# Mutating a minibinder against a DUF3846 protein

The target is a DUF3846 domain-containing protein from Eubacteriales.

Target sequence: MNEKIKVILLEPGKLARAAEINASLAGMQKTVGGLIEPYYPFEEQVCIVCNEESKINGMRPNRSVKNDDGAMVDFIFGPAFICDCRGENLDSLSDEQIDRYGKMFRYPEHLARVNGTLLGIPYRPQPEQER

Starting binder: QTLEERNEEMSDEIYDLWSRVQRALKAGADLEAMAREFAREFSRIYKKYKGKTLDVDALVAELRPLFRDYLAQ

Predicted structure:
């Protein structure tokens, strides 16, 4: 059965966007390009679903995750998506959550080391068709 | 002002900084000069929203390859 959920899709090098994805395990694995790993950095019941082996496989840098002070506490590599995780199944974000998380993660980031400190630098996506 | 609103404002300022510098680079501005201008402005924005001063020279070193890659497209 095809079951779609509304998420914020985070792709390396692209602006965050609202998307519908297949919420089956196979659909989620296709979306992140491998085995999934849920990550729970938020106070509300929302998670970021990442690729479990993204760092080992050297996938592209995607987005920083920051604490309340704005300091980076993690960095996401490879494709990921943000969804509701209140229940037993991952589910759709509300329209308010789509707006909020889409803005929070709007820009793709370069990972930079400045005096041994890692930080994400937001950047303007490259047009894929320009060359 | 909420933390979410501050983070959004910071990201918008950095995006505007990128747009201005990238446009100048495409118009033939000196890459090193633009990397340094970006680094100073980024450090100012970072201090405004996060209260910490970044090492501008270290940031320039990280920006050079990004700017070269941008100009190569």
């Amino acid at each position: 059965m095809n079951e779609k959920i509304k998420v914020i899709l985070l792709e390396p090098g692209k602006l965050a966007r609202a998307a519908e994805i297949n919420a089956s395990l196979a659909g989620m694995q296709k979306t992140v390009g491998g085995l999934i790993e849920p990550y729970y950095p938020f106070e509300e019941q929302v998670c970021i679903v990442c690729n479990e082996e993204s760092k080992i496989n050297g996938m592209r840098p995607n987005r920083s995750v920051k604490n309340d002070d704005g300091a980076m506490v993690d960095f996401i590599f490879g494709p990921a998506f943000i969804c509701d995780c209140r229940g037993e199944n991952l589910d759709s974000l509300s329209d308010e959550q789509i707006d909020r998380y889409g803005k929070m993660f709007r820009y793709p980031e370069h990972l930079a080391r400045v005096n041994g400190t890692l930080l994400g630098i937001p950047y303007r996506p490259q047009p894929e068709q320009e060359r | 002002q909420t933390l979410e609103e501050r983070n959004e404002e910071m990201s918008d300022e950095i995006y505007d900084l990128w747009s201005r510098v990238q446009r100048a680079l495409k118009a033939g501005a000196d890459l090193e000069a633009m990397a340094r201008e970006f680094a100073r402005e980024f450090s100012r924005i970072y201090k405004k929203y996060k209260g910490k001063t970044l090492d501008v020279d270290a940031l320039v070193a990280e920006l050079r390859p990004l700017f070269r890659d941008y100009l190569a497209q």

All structures and binding changes described here are computed predictions, not experimental observations.

## Step 1

Q: Does binding to the target get worse or better with the binder mutation Leu59→Tyr?

A: Worse, the prediction says. Neither version has a reliable bound pose, so contacts cannot explain why a larger, aromatic side chain is disfavored here in helix 3. The starting design remains the incumbent, the best so far.

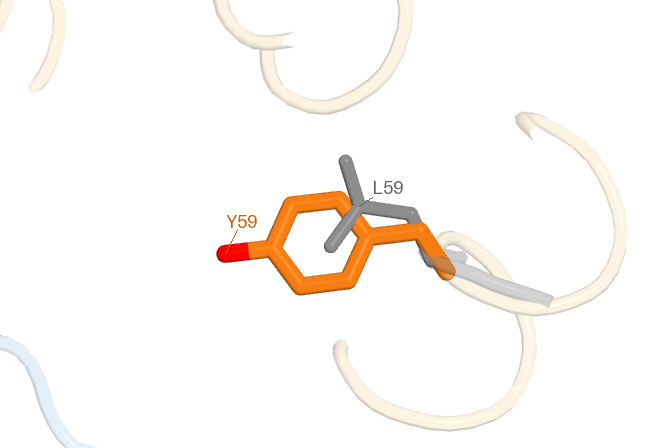
Leu59→Tyr with the old binder laid onto the new pose, the old side chain gray and the new one orange; target residues, otherwise blue, are too distant to draw. In every panel, a dashed line is a polar contact in that particular model; the text goes by what most predictions agree on, which may be fewer bonds.

## Step 2

Q: A colleague thinks the Leu66→Tyr variant binds more poorly than the incumbent. Is that true?

A: No, predicted binding is comparable. An aromatic ring at this helix 3 position still leaves the binder without a dependable placement on the target, and Leu66 stays.

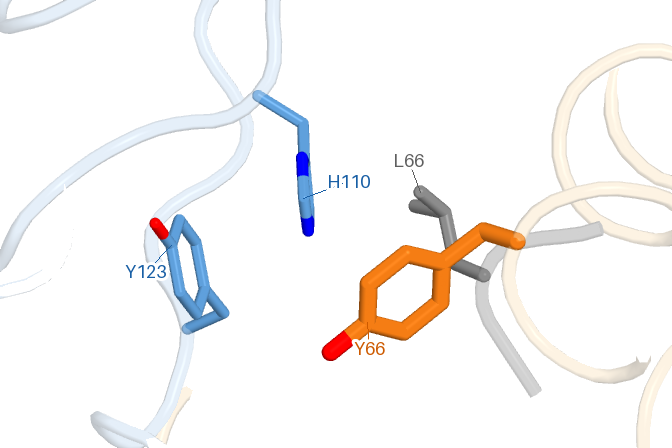
Leu66→Tyr, with target His110 and Tyr123.

## Step 3

Q: Will Ala72→Ser let the binder engage the target more strongly?

A: No, about as strongly in the model. Serine adds a hydroxyl at the end of helix 3, but both poses are too uncertain to assign it a role. The mutation is set aside.

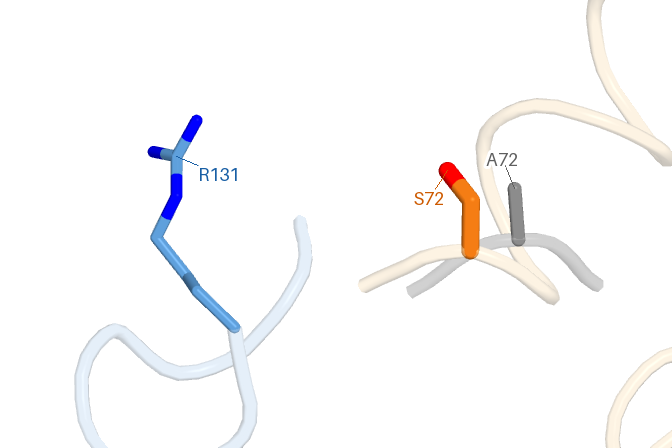
Ala72→Ser, with target Arg131.

## Step 4

Q: What happens to affinity when Ala58→Tyr is introduced?

A: Predicted affinity falls. A methyl group in helix 3 gives way to a bulky phenol, but without a trustworthy pose for either design, the cause is unclear. Ala58 is retained.

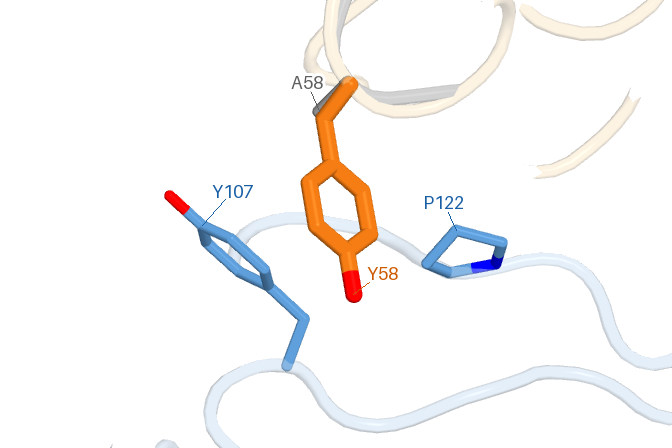
Ala58→Tyr, the old binder laid onto the new pose, with target Tyr107 and Pro122.

## Step 5

Q: Can you tell me whether binding gets worse or better with Leu66→Ile?

A: Better, by prediction. The binder now takes a well-defined pose, with Ile66 resting against His110 on a target strand. Isoleucine matches leucine in size but branches nearer the backbone. Since the larger tyrosine brings no gain, shape probably matters more than bulk. This variant becomes the incumbent.

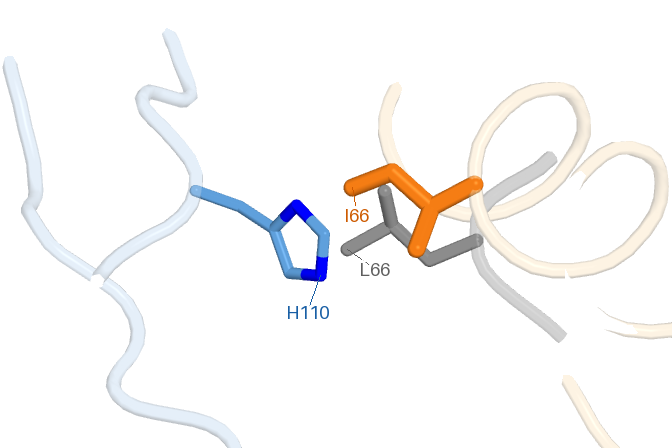
Leu66→Ile, with target His110.

## Step 6

Q: Is it true, as my colleague thinks, that Gln73→Gly weakens binding relative to the incumbent?

A: No, modelled binding is similar. The binder's terminal Gln73 touches and hydrogen-bonds to target Gln126, whereas glycine keeps no lasting contact. A polar contact between a flexible chain end and a target loop may be worth little, since water can replace it. The incumbent stands.

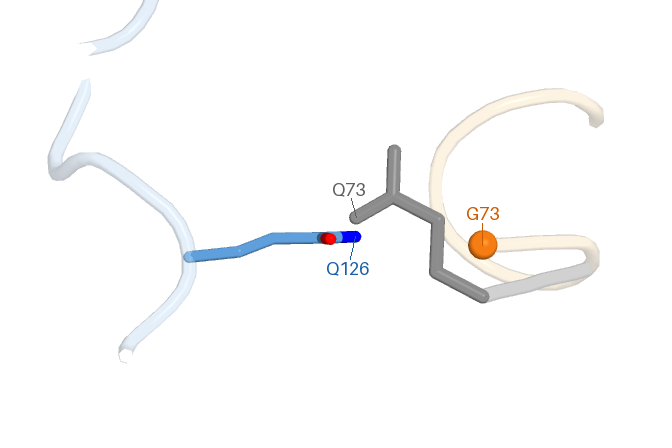
Gln73→Gly, with target Gln126.

## Step 7

Q: Will the binder hold the target more strongly with Glu62→Tyr?

A: No, far less strongly, the model predicts. Glu62, in helix 3, lies against target Ala112 and Arg113 and hydrogen-bonds to the Arg113 backbone. With tyrosine, the whole pose becomes uncertain. The rigid ring probably cannot reproduce the carboxylate's fit against this strand, and Glu62 stays.

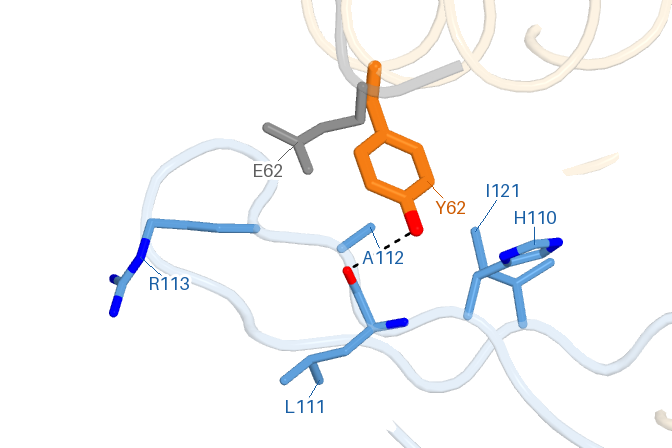
Glu62→Tyr, with target His110, Leu111, Ala112, Arg113 and Ile121.

## Step 8

Q: How does affinity respond to Phe38→Asp?

A: Computed affinity falls sharply. Phe38, in helix 2, makes a hydrophobic contact with target Ile121, while the aspartate variant has no reliable placement. A short, charged side chain would both lose that packing and be costly to bury against a nonpolar surface. Phe38 is kept.

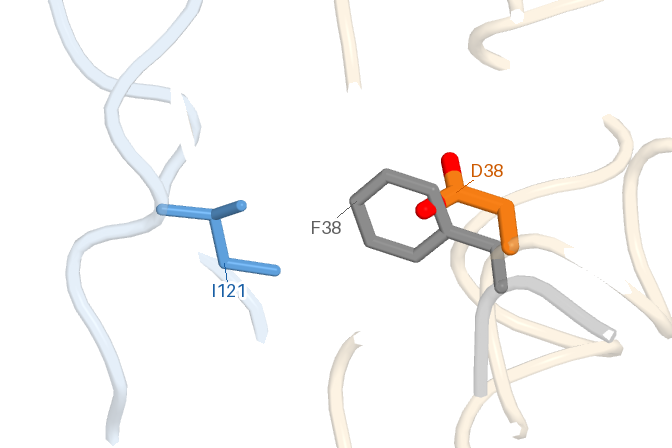
Phe38→Asp, with target Ile121.

## Step 9

Q: Is binding worse or better with Glu8→Asn?

A: Much better, according to the prediction. In helix 1, Glu8 only grazes target Lys103, whereas Asn8 settles against it. Elsewhere, binder Glu4 gains a salt bridge to target Arg100, binder Asp12 meets target Tyr107, and binder Gln22 hydrogen-bonds to the target's Arg124 backbone. A close approach of like charges, binder Lys50 and target Lys66, also disappears.

Charge alone would favor glutamate beside lysine, so the shorter amide plausibly helps by letting helix 1 seat better against the target's helix. Asn8 joins Ile66 in the incumbent.

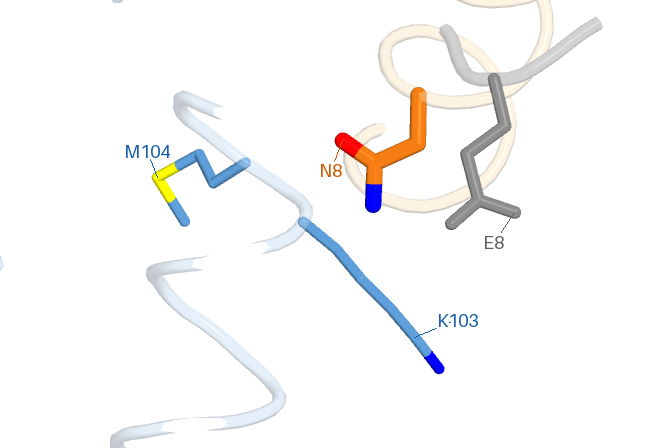
Glu8→Asn, with target Lys103 and Met104.

## Step 10

Q: My colleague thinks the Ile14→Glu variant binds more poorly than the incumbent. Do you agree?

A: Yes, predicted binding is weaker. Ile14, in helix 1, leans on target Pro122, but glutamate finds no steady partner. Binder Glu4 also loses its salt bridge to target Arg100, and binder Asp12 its packing with target Tyr107. The nonpolar contact with proline seems to hold this helix in position, and Ile14 remains.

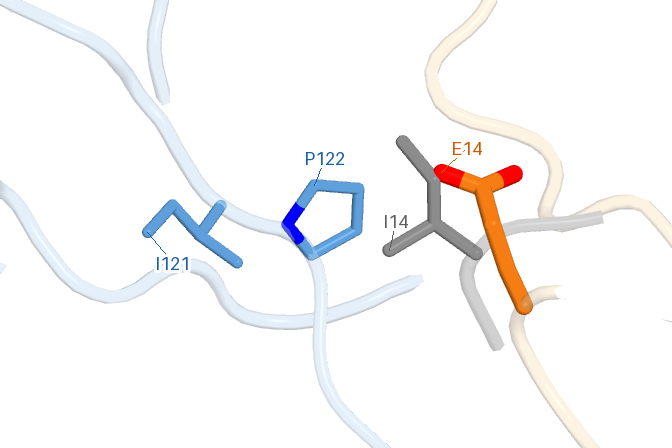
Ile14→Glu, with target Ile121 and Pro122.

## Step 11

Q: Will Asn8→Tyr let the binder engage the target more strongly?

A: No, much less strongly in the model. Tyrosine keeps the contact with target Lys103 and adds Met104, while binder Tyr15 reaches target Tyr123. However, binder Glu4 and Gln22 lose their respective links to target Arg100 and the Arg124 backbone. The ring may shift helix 1, suggesting that this position needs compactness and not merely neutrality. Asn8 stays.

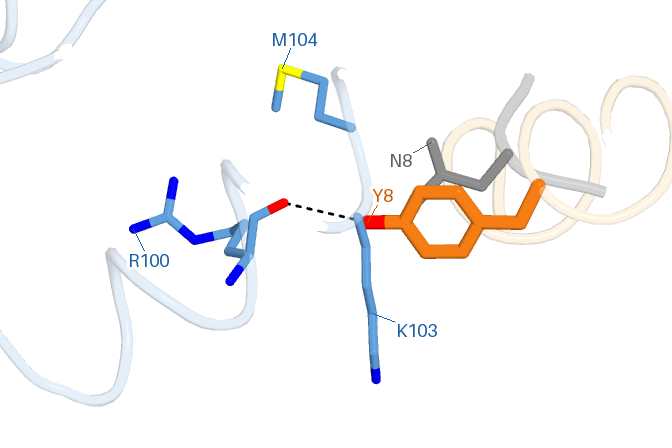
Asn8→Tyr, with target Arg100, Lys103 and Met104.

## Step 12

Q: What happens to affinity when the binder carries Phe42→Leu?

A: Predicted affinity holds steady. Both side chains reach from helix 2 to target Ile121, so an aliphatic group apparently serves about as well as an aromatic one. The incumbent keeps Phe42.

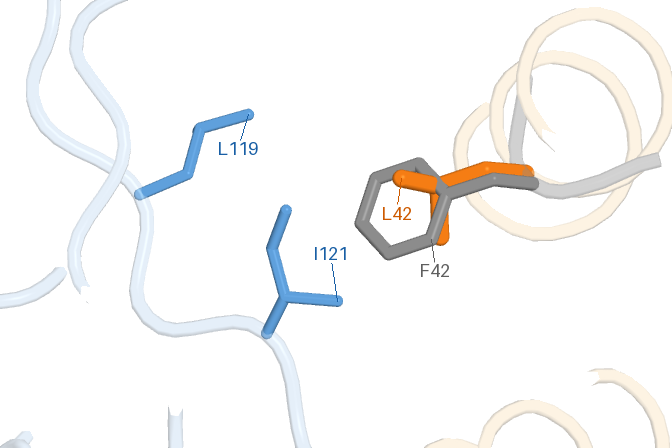
Phe42→Leu, with target Leu119 and Ile121.

## Step 13

Q: Does Glu62→Asp make binding worse or better?

A: Worse, as modelled. Aspartate still touches target Arg113 but loses the backbone hydrogen bond and the Ala112 contact. Binder Leu54 trades target Leu119 for Val114, and binder Ser19 gains target Arg124. Binder Trp18 leaves target His110, and binder Asp55 loses its hydrogen bond to target Asn115.

The charge is unchanged, so the missing methylene probably costs necessary reach. Together with the tyrosine result, this points to a long, flexible hydrogen-bond acceptor. Glu62 is retained.

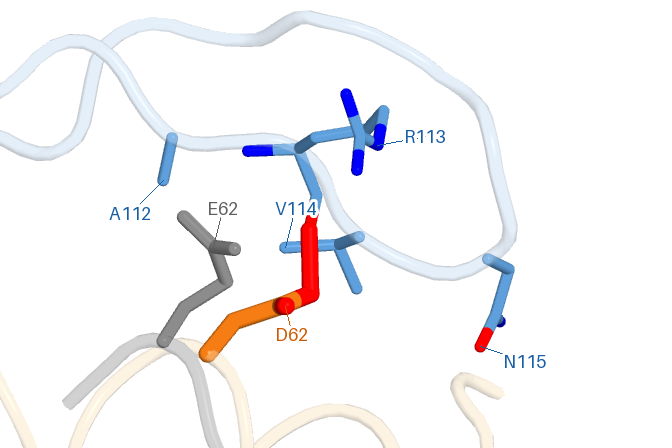
Glu62→Asp, with target Ala112, Arg113, Val114 and Asn115.

## Step 14

Q: Does the Gln22→Met variant bind more poorly than the incumbent, as my colleague thinks?

A: No, it is predicted to bind more strongly. Gln22, in helix 1, touches target Arg124 and hydrogen-bonds to its backbone, whereas methionine has no persistent target contact. The gains lie nearby: binder Tyr15 and Trp18 pack against target Tyr123 and Arg124, respectively, and binder Lys26 hydrogen-bonds to target Gln126. Releasing the glutamine's hold may let these neighbors fit the target loop better. Met22 is carried forward.

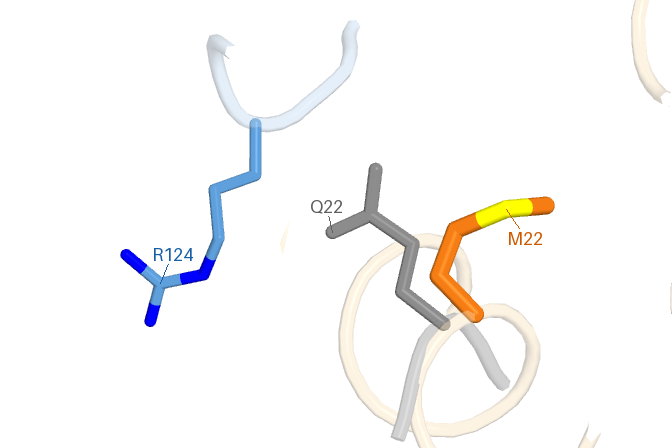
Gln22→Met, with target Arg124.

## Step 15

Q: Will Tyr70→His let the binder grip the target more strongly?

A: No, about as strongly, by prediction. Like tyrosine, histidine in helix 3 contacts target Tyr123 and Gln126 and bonds to Gln126 through its own backbone. The hydrogen bond to the target's Arg124 backbone goes, as does the one from binder Lys26 to target Gln126. Ring packing may matter more here than those bonds. Tyr70 stays.

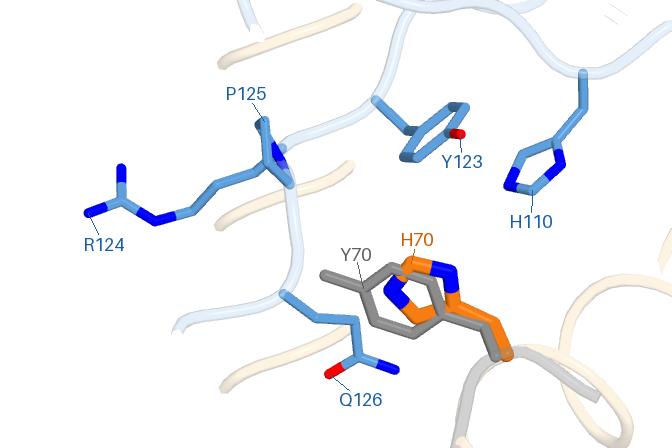
Tyr70→His, with target His110, Tyr123, Arg124, Pro125 and Gln126.

## Step 16

Q: What does introducing Phe42→Lys do to affinity?

A: Computed affinity drops steeply. In the incumbent, Phe42 covers target Leu119 and Ile121, while with lysine no dependable pose remains. Because leucine is tolerated, the likely problem is placing a charge on this hydrophobic patch, more than losing the ring. The mutation is discarded.

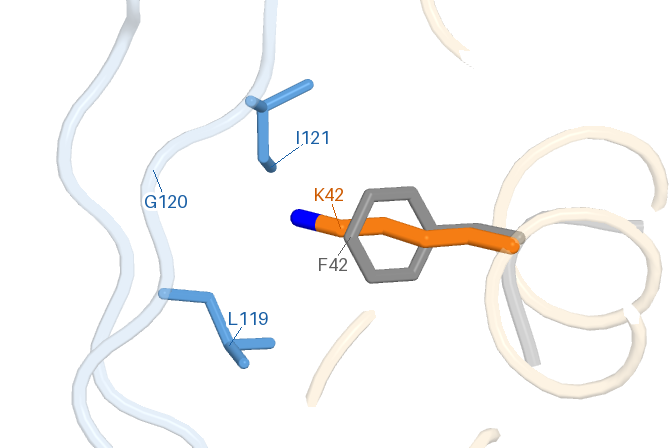
Phe42→Lys, the variant laid onto the earlier design's pose, with target Leu119, Gly120 and Ile121.

## The final design and what the target wants

The best design overall is that of step 14, carrying Glu8→Asn + Gln22→Met + Leu66→Ile. It is predicted to bind far better than the start, with a confidently modelled interface.

Final binder: QTLEERNNEMSDEIYDLWSRVMRALKAGADLEAMAREFAREFSRIYKKYKGKTLDVDALVAELRPIFRDYLAQ

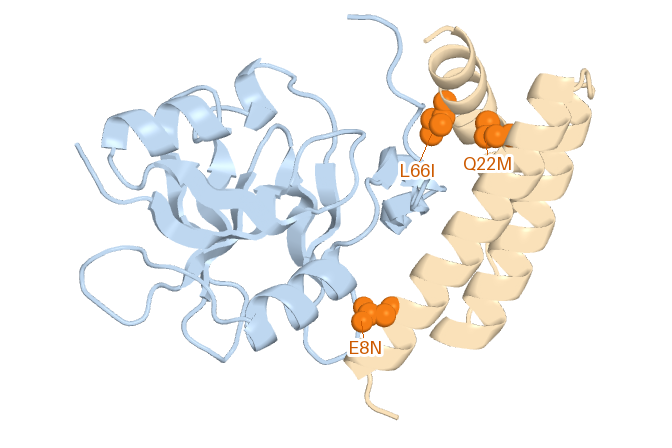
The final complex, target pale blue and binder pale orange, with the side chains that differ from the start as orange spheres.

The predictions favor hydrophobic cover for target Leu119, Ile121 and Pro122, supplied by binder Phe38, Phe42 and Ile14, with leucine acceptable at 42. Along target residues 110 to 114, they favor the binder's branched Ile66 against His110, its Glu62 reaching the Arg113 backbone, and its Leu59 beside Val114.

Around this core, binder Glu4 pairs with target Arg100, and binder Asp12 hydrogen-bonds to target Tyr107. The binder's Tyr15, Trp18 and Tyr70 rings line the target loop from Tyr123 to Gln126, with histidine tolerated at 70. Compact asparagine at 8 and methionine at 22 are favored although neither holds a steady contact in the final complex, so they probably help by positioning helix 1.

The predictions argue against charged side chains at binder positions 14, 38 and 42, against shortening Glu62, and against tyrosine at 8 or 62. Tyrosine is also disfavored at 58 and 59, though it is tested there only in the starting design.